# Reading substitutions in a minibinder for MntR

The target is the transcriptional regulator MntR from Spirochaetota.

Target sequence: MQRSGEDYLEAVLALSEEHEKVRTTDVALRLGVSKPSVTRAMRNLSDGGYIEQEAYGDIKLTEKGRIKAAQIYFRHKTITTFLHEILGVDPEVAEADACLIEHDISNETMEKLAIFMRKLEEQG

Starting binder sequence: SSKRRRRLRKKLKILEKKYKNPDEFLPELDEIFEEFDLDEEDKQEVYEVYANIIDESIKRLRQ

Structure prediction before any mutation:
């Protein structure tokens, strides 16, 4: 399975919660991929304006990257909530499945799903 | 439409100051999508607010 740029961006965001500085080695370890793969992915994200790499390899999200990461985070949480709380899927399975689905579904679809879920809760 | 957009911005400003945990903000985000007819510019602004909350949450975890 090929790693999408969104997986890498999401990993950078998640590592930001654990580390003051995020390094290519941190990303490689978290995703279970080679350092050359991370280096290529970071170059692609940098070319797209999503990250900047500072001296010594520190990885930082740009404003564009932060907004994109927030969209990915929204998709992840919405899918996880739907699978777990609406369909009754085990939380750990729902999390794993959300990770697989979130990169193949549009933000528009997820926004509509969130509205649907909200309406279900309002109905009781 | 400009009245609805003004109401959206007012709500986002209040919510950004109220919520420090992005997971607690998520139900409010769902409500915004339900309540407002958002164009792409509005959605960008909504996600920017969410990103700000996430960023502030990260800063707190490191203190």
């Amino acid at each position: 399975m090929q790693r999408s740029g969104e997986d890498y961006l999401e990993a950078v965001l998640a590592l930001s919660e654990e580390h003051e500085k995020v390094r290519t080695t941190d990303v490689a370890l978290r995703l279970g991929v080679s350092k050359p793969s991370v280096t290529r992915a970071m170059r692609n994200l940098s070319d797209g304006g999503y990250i900047e790499q500072e001296a010594y390899g520190d990885i930082k999200l740009t404003e564009k990257g932060r907004i994109k990461a927030a969209q990915i985070y929204f998709r992840h949480k919405t899918i996880t909530t739907f699978l777990h709380e609406i369909l009754g899927v085990d939380p750990e399975v729902a999390e794993a499945d959300a990770c697989l689905i979130e990169h193949d579904i549009s933000n528009e679809t997820m926004e509509k799903l969130a509205i649907f879920m909200r309406k279900l809760e309002e109905q009781g | 439409s400009s009245k609805r957009r003004r109401r959206l911005r007012k709500k986002l400003k209040i919510l950004e100051k109220k919520y420090k945990n992005p997971d607690e903000f998520l139900p409010e985000l769902d409500e915004i999508f339900e309540e407002f007819d958002l164009d792409e510019e509005d959605k960008q602004e909504v996600y920017e607010v969410y990103a700000n909350i996430i960023d502030e949450s990260i800063k707190r975890l490191r203190q």

Every structure and binding outcome here comes from computation, and none has been measured.

## Binder helices 2 and 3 around target F74

Round 1. What does F33V+Y47F do to the starting binder?

Prediction: It is predicted to bind much worse, so the parent sequence stays as it is. Binder F33 rests on target F74, E111 and I115, while binder Y47 lies against target Q71 and F74 and hydrogen-bonds to N107 and E111. The pair removes a ring and a hydroxyl, but the variant cannot be placed reliably, and either loss could be responsible.

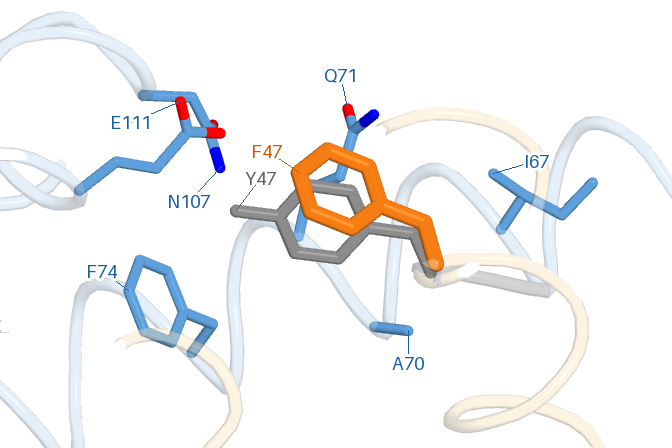
Y47F overlaid on the parent's pose, with the old side chain gray, the new one orange and target residues, including Q71, F74, N107 and E111, blue. Only one of the repeated predictions is pictured each time, with dashes for its possible hydrogen bonds; the text counts only contacts that most of the models share.

Round 2. How does F33I+R62K compare with the parent sequence?

Prediction: Predicted affinity decreases. Isoleucine keeps position 33 hydrophobic but lacks the aromatic face. Lysine keeps the charge of binder R62, which hydrogen-bonds to the target backbone at S16 and H19, but lacks its guanidinium group. With no dependable model of the complex, the new contacts are unknown.

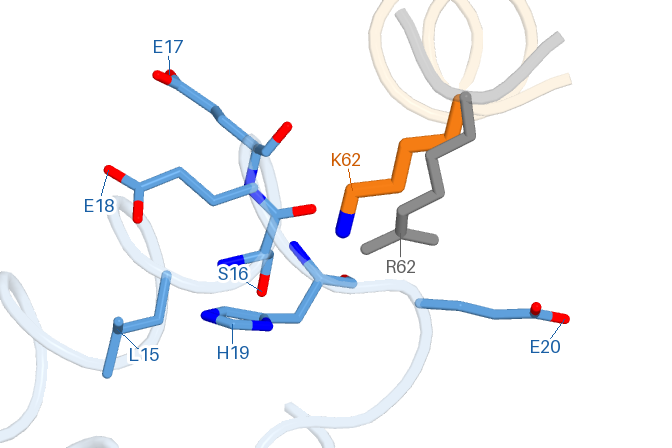
R62K overlaid on the parent's pose, near target S16, H19 and E20.

Round 3. What follows from D23L+Y47F?

Prediction: The variant is predicted to bind much worse. Binder D23 makes a hydrogen bond to target Y73 and a salt bridge to K77, and a leucine side chain can supply neither. No convincing arrangement emerges. Y47F has now appeared in two large losses, though never alone.

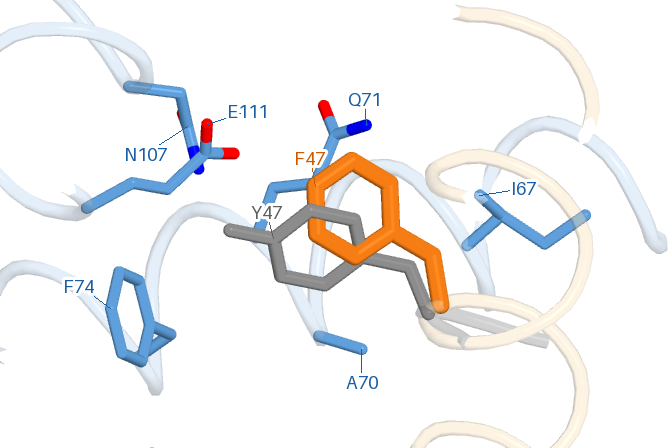
Y47F superimposed on the parent's pose, beside target Q71, F74, N107 and E111.

Round 4. How does the binder fare with D23N+A51L?

Prediction: Predicted affinity decreases sharply. Asparagine removes the charge facing target K77, and leucine adds bulk where binder A51 sits against target R66. A lost ion pair and crowding are both plausible causes, but the variant's placement is too uncertain to tell.

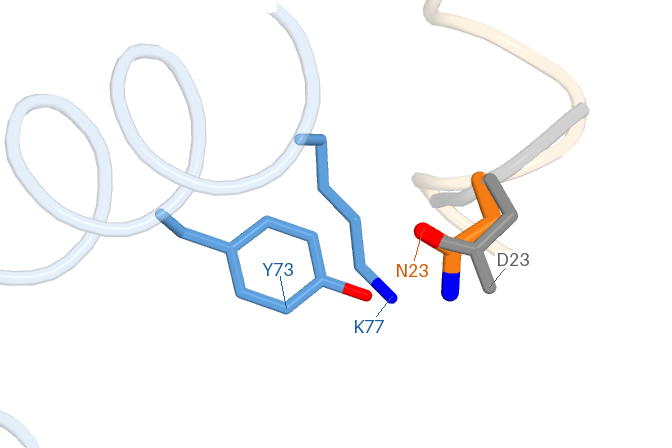
D23N overlaid on the parent's pose, with target Y73 and K77.

## The polar edges: target E63, R118 and the H19 loop

Round 5. What is the effect of E48K+L61A?

Prediction: Predicted affinity increases, and both substitutions enter the parent sequence. Binder E48 places a negative charge near target E63. Lysine forms a salt bridge there while still touching target I67. Turning repulsion into attraction is the likely explanation, since binder position 61 has no lasting target contact before or after, although the two substitutions are not tested separately.

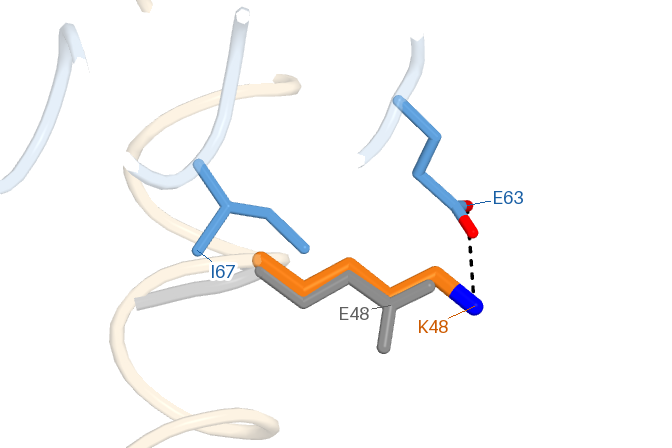
E48K with target E63 and I67.

Round 6. Where does E31P+R62H leave the design?

Prediction: It is predicted to bind better, and the pair is carried forward. In the current parent, binder R62 hydrogen-bonds to the backbone of target S16. Histidine bonds to the backbone of both S16 and H19 and lies against target H19 and E20. Binder P31 touches target R118 as the glutamate does, while binder E34 gains a salt bridge to target K119 and is no longer near target E122. Either a closer fit to the loop or better charge pairing could account for the gain.

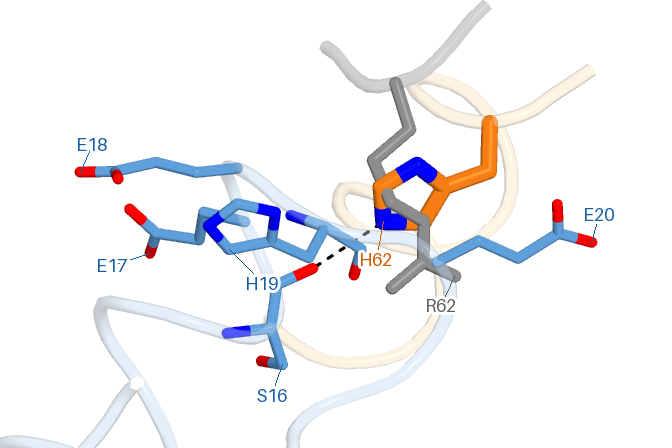
R62H beside target S16, H19 and E20.

Round 7. What happens with Q44N+H62Y?

Prediction: This variant is predicted to bind worse. Binder position 44 only grazes the target with either amide. Tyrosine at 62 hydrogen-bonds to the backbone of target E17, E18 and H19 but gives up the bond to S16. It remains well engaged, so the contacts offer no clear explanation.

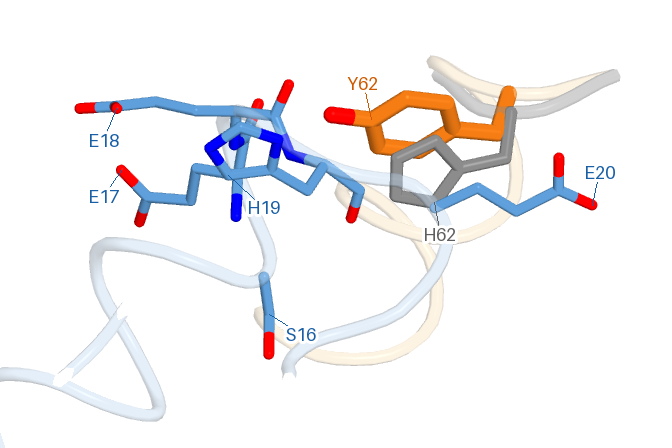
H62Y along target residues S16 to E20.

## The target surface from L13 across F74 to A114

Round 8. What does D30Y+K43D change?

Prediction: Predicted affinity increases, and this variant becomes the parent sequence. Binder D30 touches target A114 and R118, whereas tyrosine spans target F74, T78, A114 and M117 and hydrogen-bonds to T78. A ring with a polar tip suits this largely nonpolar patch with a threonine in it.

K43D replaces a salt bridge to target E111 with neighbouring negative charges, and binder Y47 loses its hydrogen bonds to target N107 and E111. The new tyrosine probably outweighs these apparent costs, though it is not tested alone.

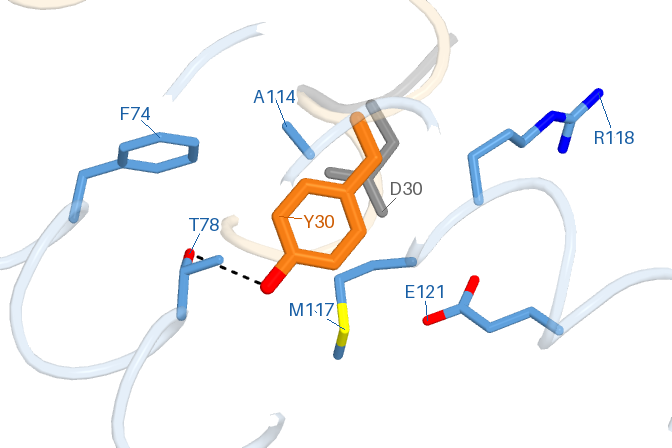
D30Y among target F74, T78, A114 and M117.

Round 9. How does D23G+I54F perform?

Prediction: It is predicted to bind far worse. Glycine gives up the salt bridge to target K77 and may loosen binder helix 2. Phenylalanine at 54 retains the isoleucine's contacts with target L13 and A70 and also reaches E17 and Y73. That wider reach may reflect an awkward fit, or it may simply fail to make up for the glycine.

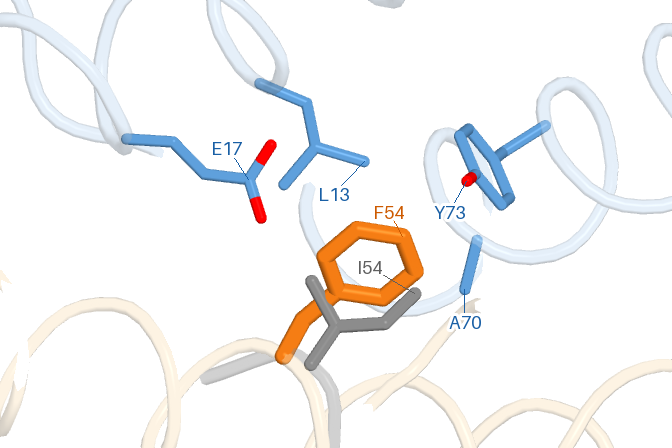
I54F with target L13, E17, A70 and Y73.

Round 10. What should be expected of L26Y+Y47T?

Prediction: Predicted affinity decreases greatly. Threonine at 47 touches target I67, A70 and Q71 but no longer reaches F74. Tyrosine at 26 keeps the leucine's contacts with target F74 and K77 and hydrogen-bonds to T78, while binder Y30 loses hold of both F74 and T78. The new tyrosine seems to compete with binder Y30, so one added bond may cost an existing set of interactions.

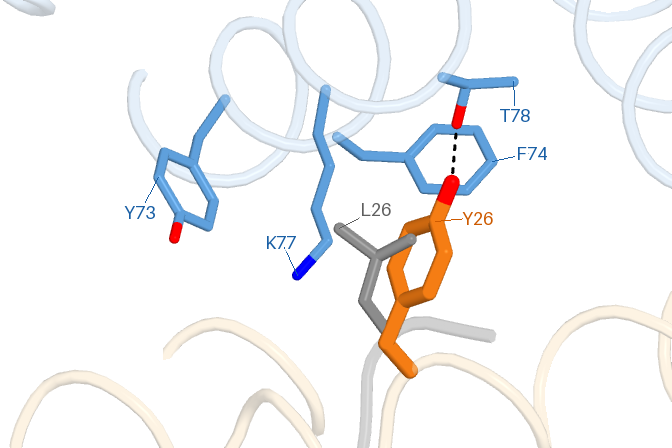
L26Y near target F74, K77 and T78.

Round 11. How does Y30F+P31D compare?

Prediction: The pair is predicted to bind worse. Phenylalanine covers the same target patch as tyrosine, plus R118, but cannot hydrogen-bond to T78. Binder D31 forms a salt bridge with target R118, yet both it and binder E34 sit near the negative target E122. The missing hydroxyl, this repulsion and the loss of binder D23's salt bridge could all contribute.

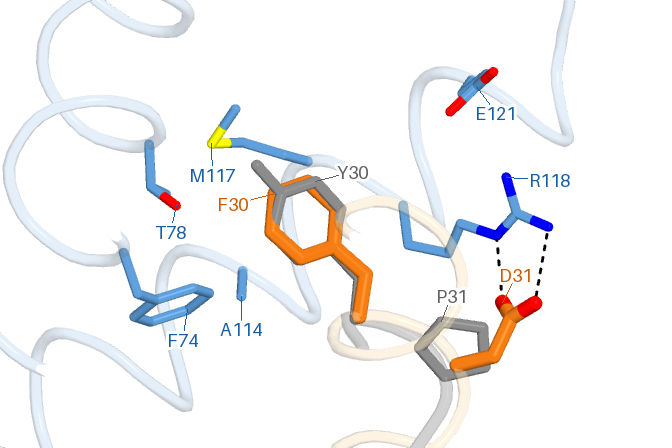
Y30F+P31D with target F74, T78, A114, M117 and R118.

Round 12. And what of Y30M+P31W?

Prediction: Predicted affinity decreases. Methionine retains target F74, T78 and A114 but loses M117 and the hydrogen bond. Tryptophan, for all its size, finds only target R118, as proline does. Together with round 11, this suggests that position 30 benefits from more than hydrophobicity, although both rounds also remove binder P31.

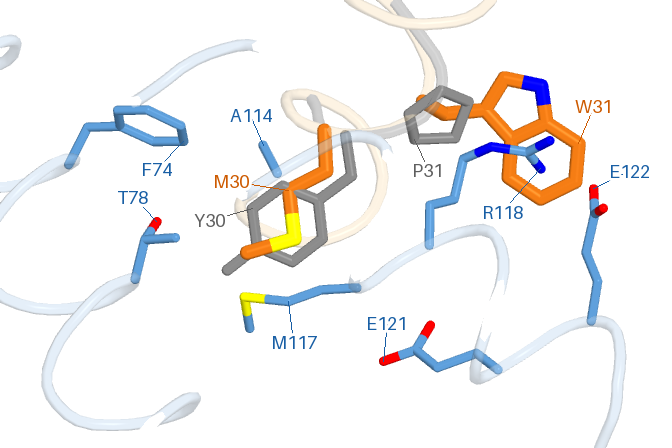
Y30M+P31W beside target F74, T78, A114 and R118.

Round 13. What results from A51I+I54Q?

Prediction: The design is predicted to bind much worse. Isoleucine at 51 stays on target R66 but trades I67 for A70. Glutamine at 54 leaves target L13 and A70 to hydrogen-bond with E17 and R66, and binder Y30 loses its bond to target T78. Polar groups must shed water to pair up, so the new bonds may be poor compensation for lost nonpolar packing.

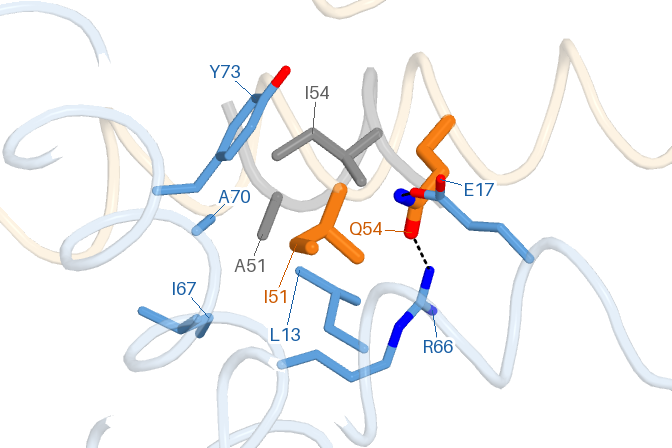
A51I+I54Q among target L13, E17, R66, I67 and A70.

Round 14. Which way does Y30E+D43A move the design?

Prediction: Its predicted affinity decreases. Alanine removes the negative charge near target E111 and makes no persistent contact of its own. Glutamate at 30 touches only target A114 and R118, as the original aspartate does. Giving up target F74, T78 and M117 apparently costs more than any relief at binder position 43 returns.

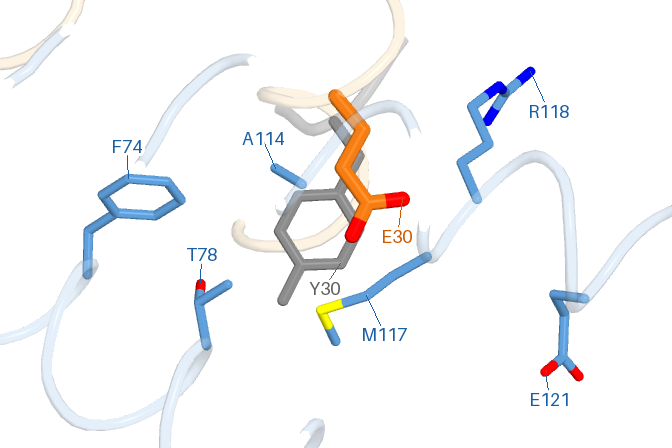
Y30E with target F74, T78, A114, M117 and R118.

## Along the target helix from R66 to K77

Round 15. What does L26Q+Y47H do?

Prediction: This binder is predicted to bind far worse. In the parent sequence, L26 and Y47 both lean on target F74. Glutamine is more polar than leucine and histidine is smaller than tyrosine, so packing around that ring probably suffers. The variant settles into no trustworthy position from which to check.

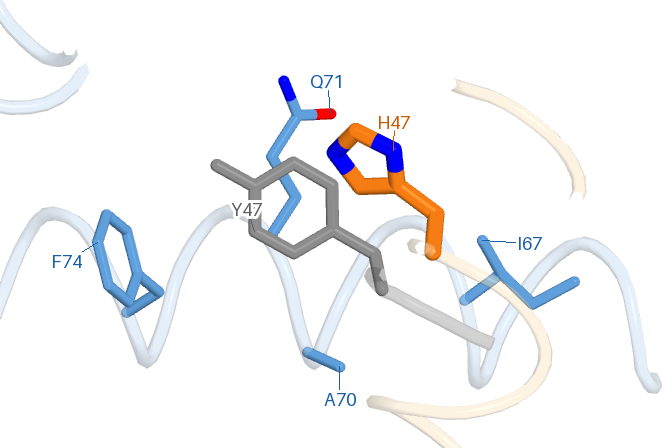
Y47H overlaid on the parent's pose, with target I67, A70, Q71 and F74.

Round 16. How does L29Y+A51L turn out?

Prediction: There is a large decrease in predicted affinity. Binder L29 touches target F74, and binder A51 fits against target R66 and I67. Both substitutions add bulk, and the resulting complex is too uncertain to read. As in rounds 4 and 13, a larger residue at 51 accompanies a steep loss, suggesting limited room there.

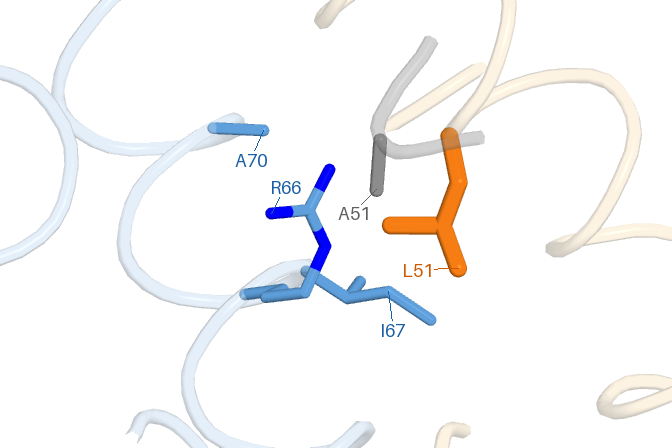
A51L next to target R66, I67 and A70.

Round 17. What is the outcome of E34I+D55T?

Prediction: The variant is predicted to bind much worse. Isoleucine at 34 keeps the contact with target I115 and adds R118. Threonine at 55 hydrogen-bonds to target R66, against which the aspartate rests. Both substitutions remove negative charge near target arginines, which may matter, as may the loss of the salt bridges made by binder D23 and K48.

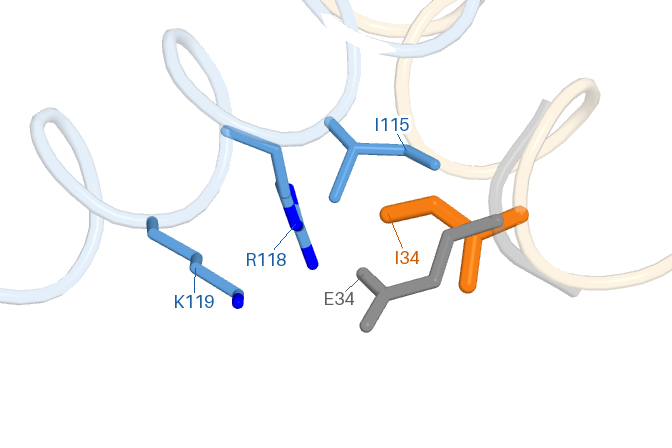
E34I with target I115, R118 and K119.

Round 18. How does the binder respond to L26R+D55E?

Prediction: Predicted affinity decreases. Arginine at 26 still lies against target F74 and K77, but brings a positive charge to a site bordered by lysine. Glutamate at 55 gains a salt bridge to target R66 while approaching the like-charged E17. Binder D23, I54 and I58 also lose interactions with target K77, L13 and S16, respectively, which may outweigh the new bridge.

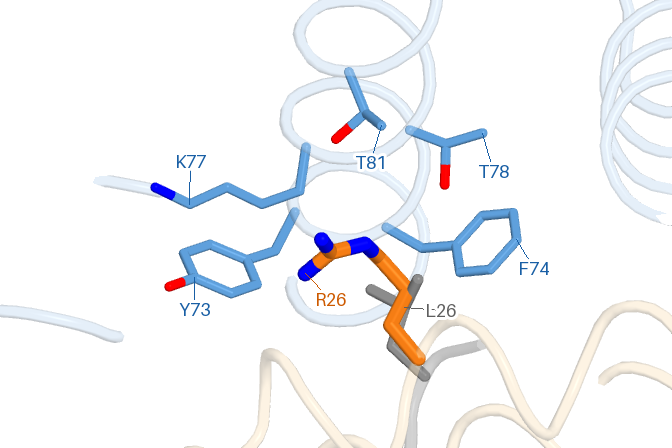
L26R beside target Y73, F74, K77 and T78.

Round 19. What comes of L29Y+D55W?

Prediction: It is predicted to bind far worse. Tyrosine at 29 touches target F74 just as leucine does, and tryptophan at 55 extends beyond target R66 to target L13 and L61. Binder I54 loses its contact with target L13, perhaps displaced by the large ring, and binder D23 loses its salt bridge. These shifts only partly explain so large a drop.

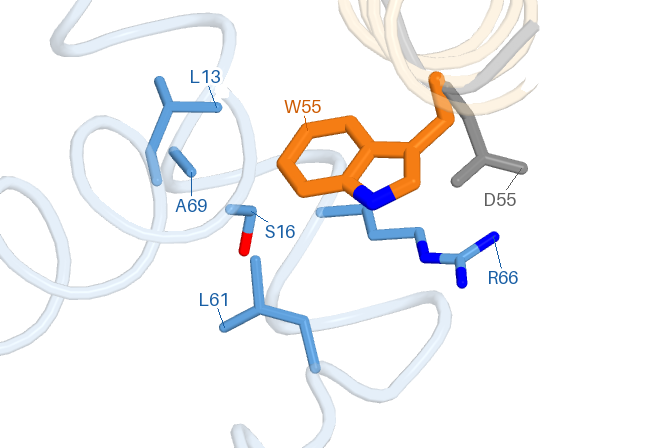
D55W among target L13, L61 and R66.

## The whole interface

The best design is the parent sequence established in round 8. It carries D30Y+E31P+K43D+E48K+L61A+R62H and is predicted to bind far better than the starting binder.

Final binder sequence: SSKRRRRLRKKLKILEKKYKNPDEFLPELYPIFEEFDLDEEDDQEVYKVYANIIDESIKRAHQ

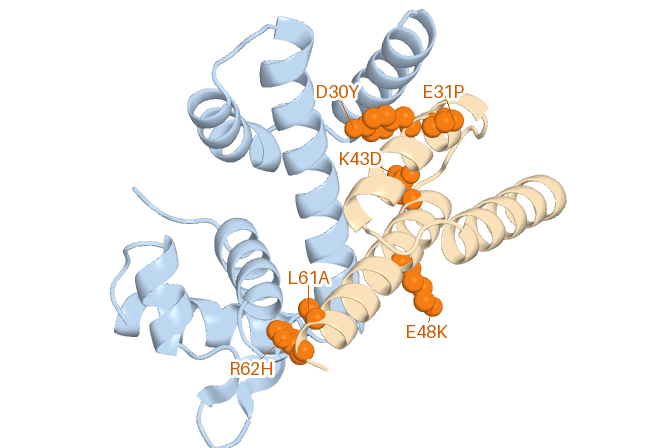
The final complex, with the target pale blue, the binder pale orange and the side chains that differ from the start as orange spheres.

Because the substitutions come in pairs, preferences at single positions are inferences. The predictions favor a nonpolar and aromatic cluster of binder L26, L29, F33, Y47 and Y50 around target F74. They favor extending it with tyrosine at 30, whose ring reaches target A114 and M117 and whose hydroxyl can bond to T78. Further along binder helix 3, they favor a small alanine at 51 and isoleucine at 54, the latter against target L13 and A70.

Around this core, the favored design pairs binder D23 with target K77 and binder K48 with target E63. It keeps acidic residues at binder positions 34 and 55, proline at 31, and histidine at 62 to hydrogen-bond to the target backbone at S16 and H19. Binder D43, close to target E111, may be merely tolerated.

The predictions weigh against shrinking the aromatic residues at 33 and 47, putting more polar side chains at 26 or 29, enlarging 51, and removing the charge at 23. Above all, they favor added contacts that leave the packing around target F74 and L13 and the salt bridges to target K77 and E63 intact.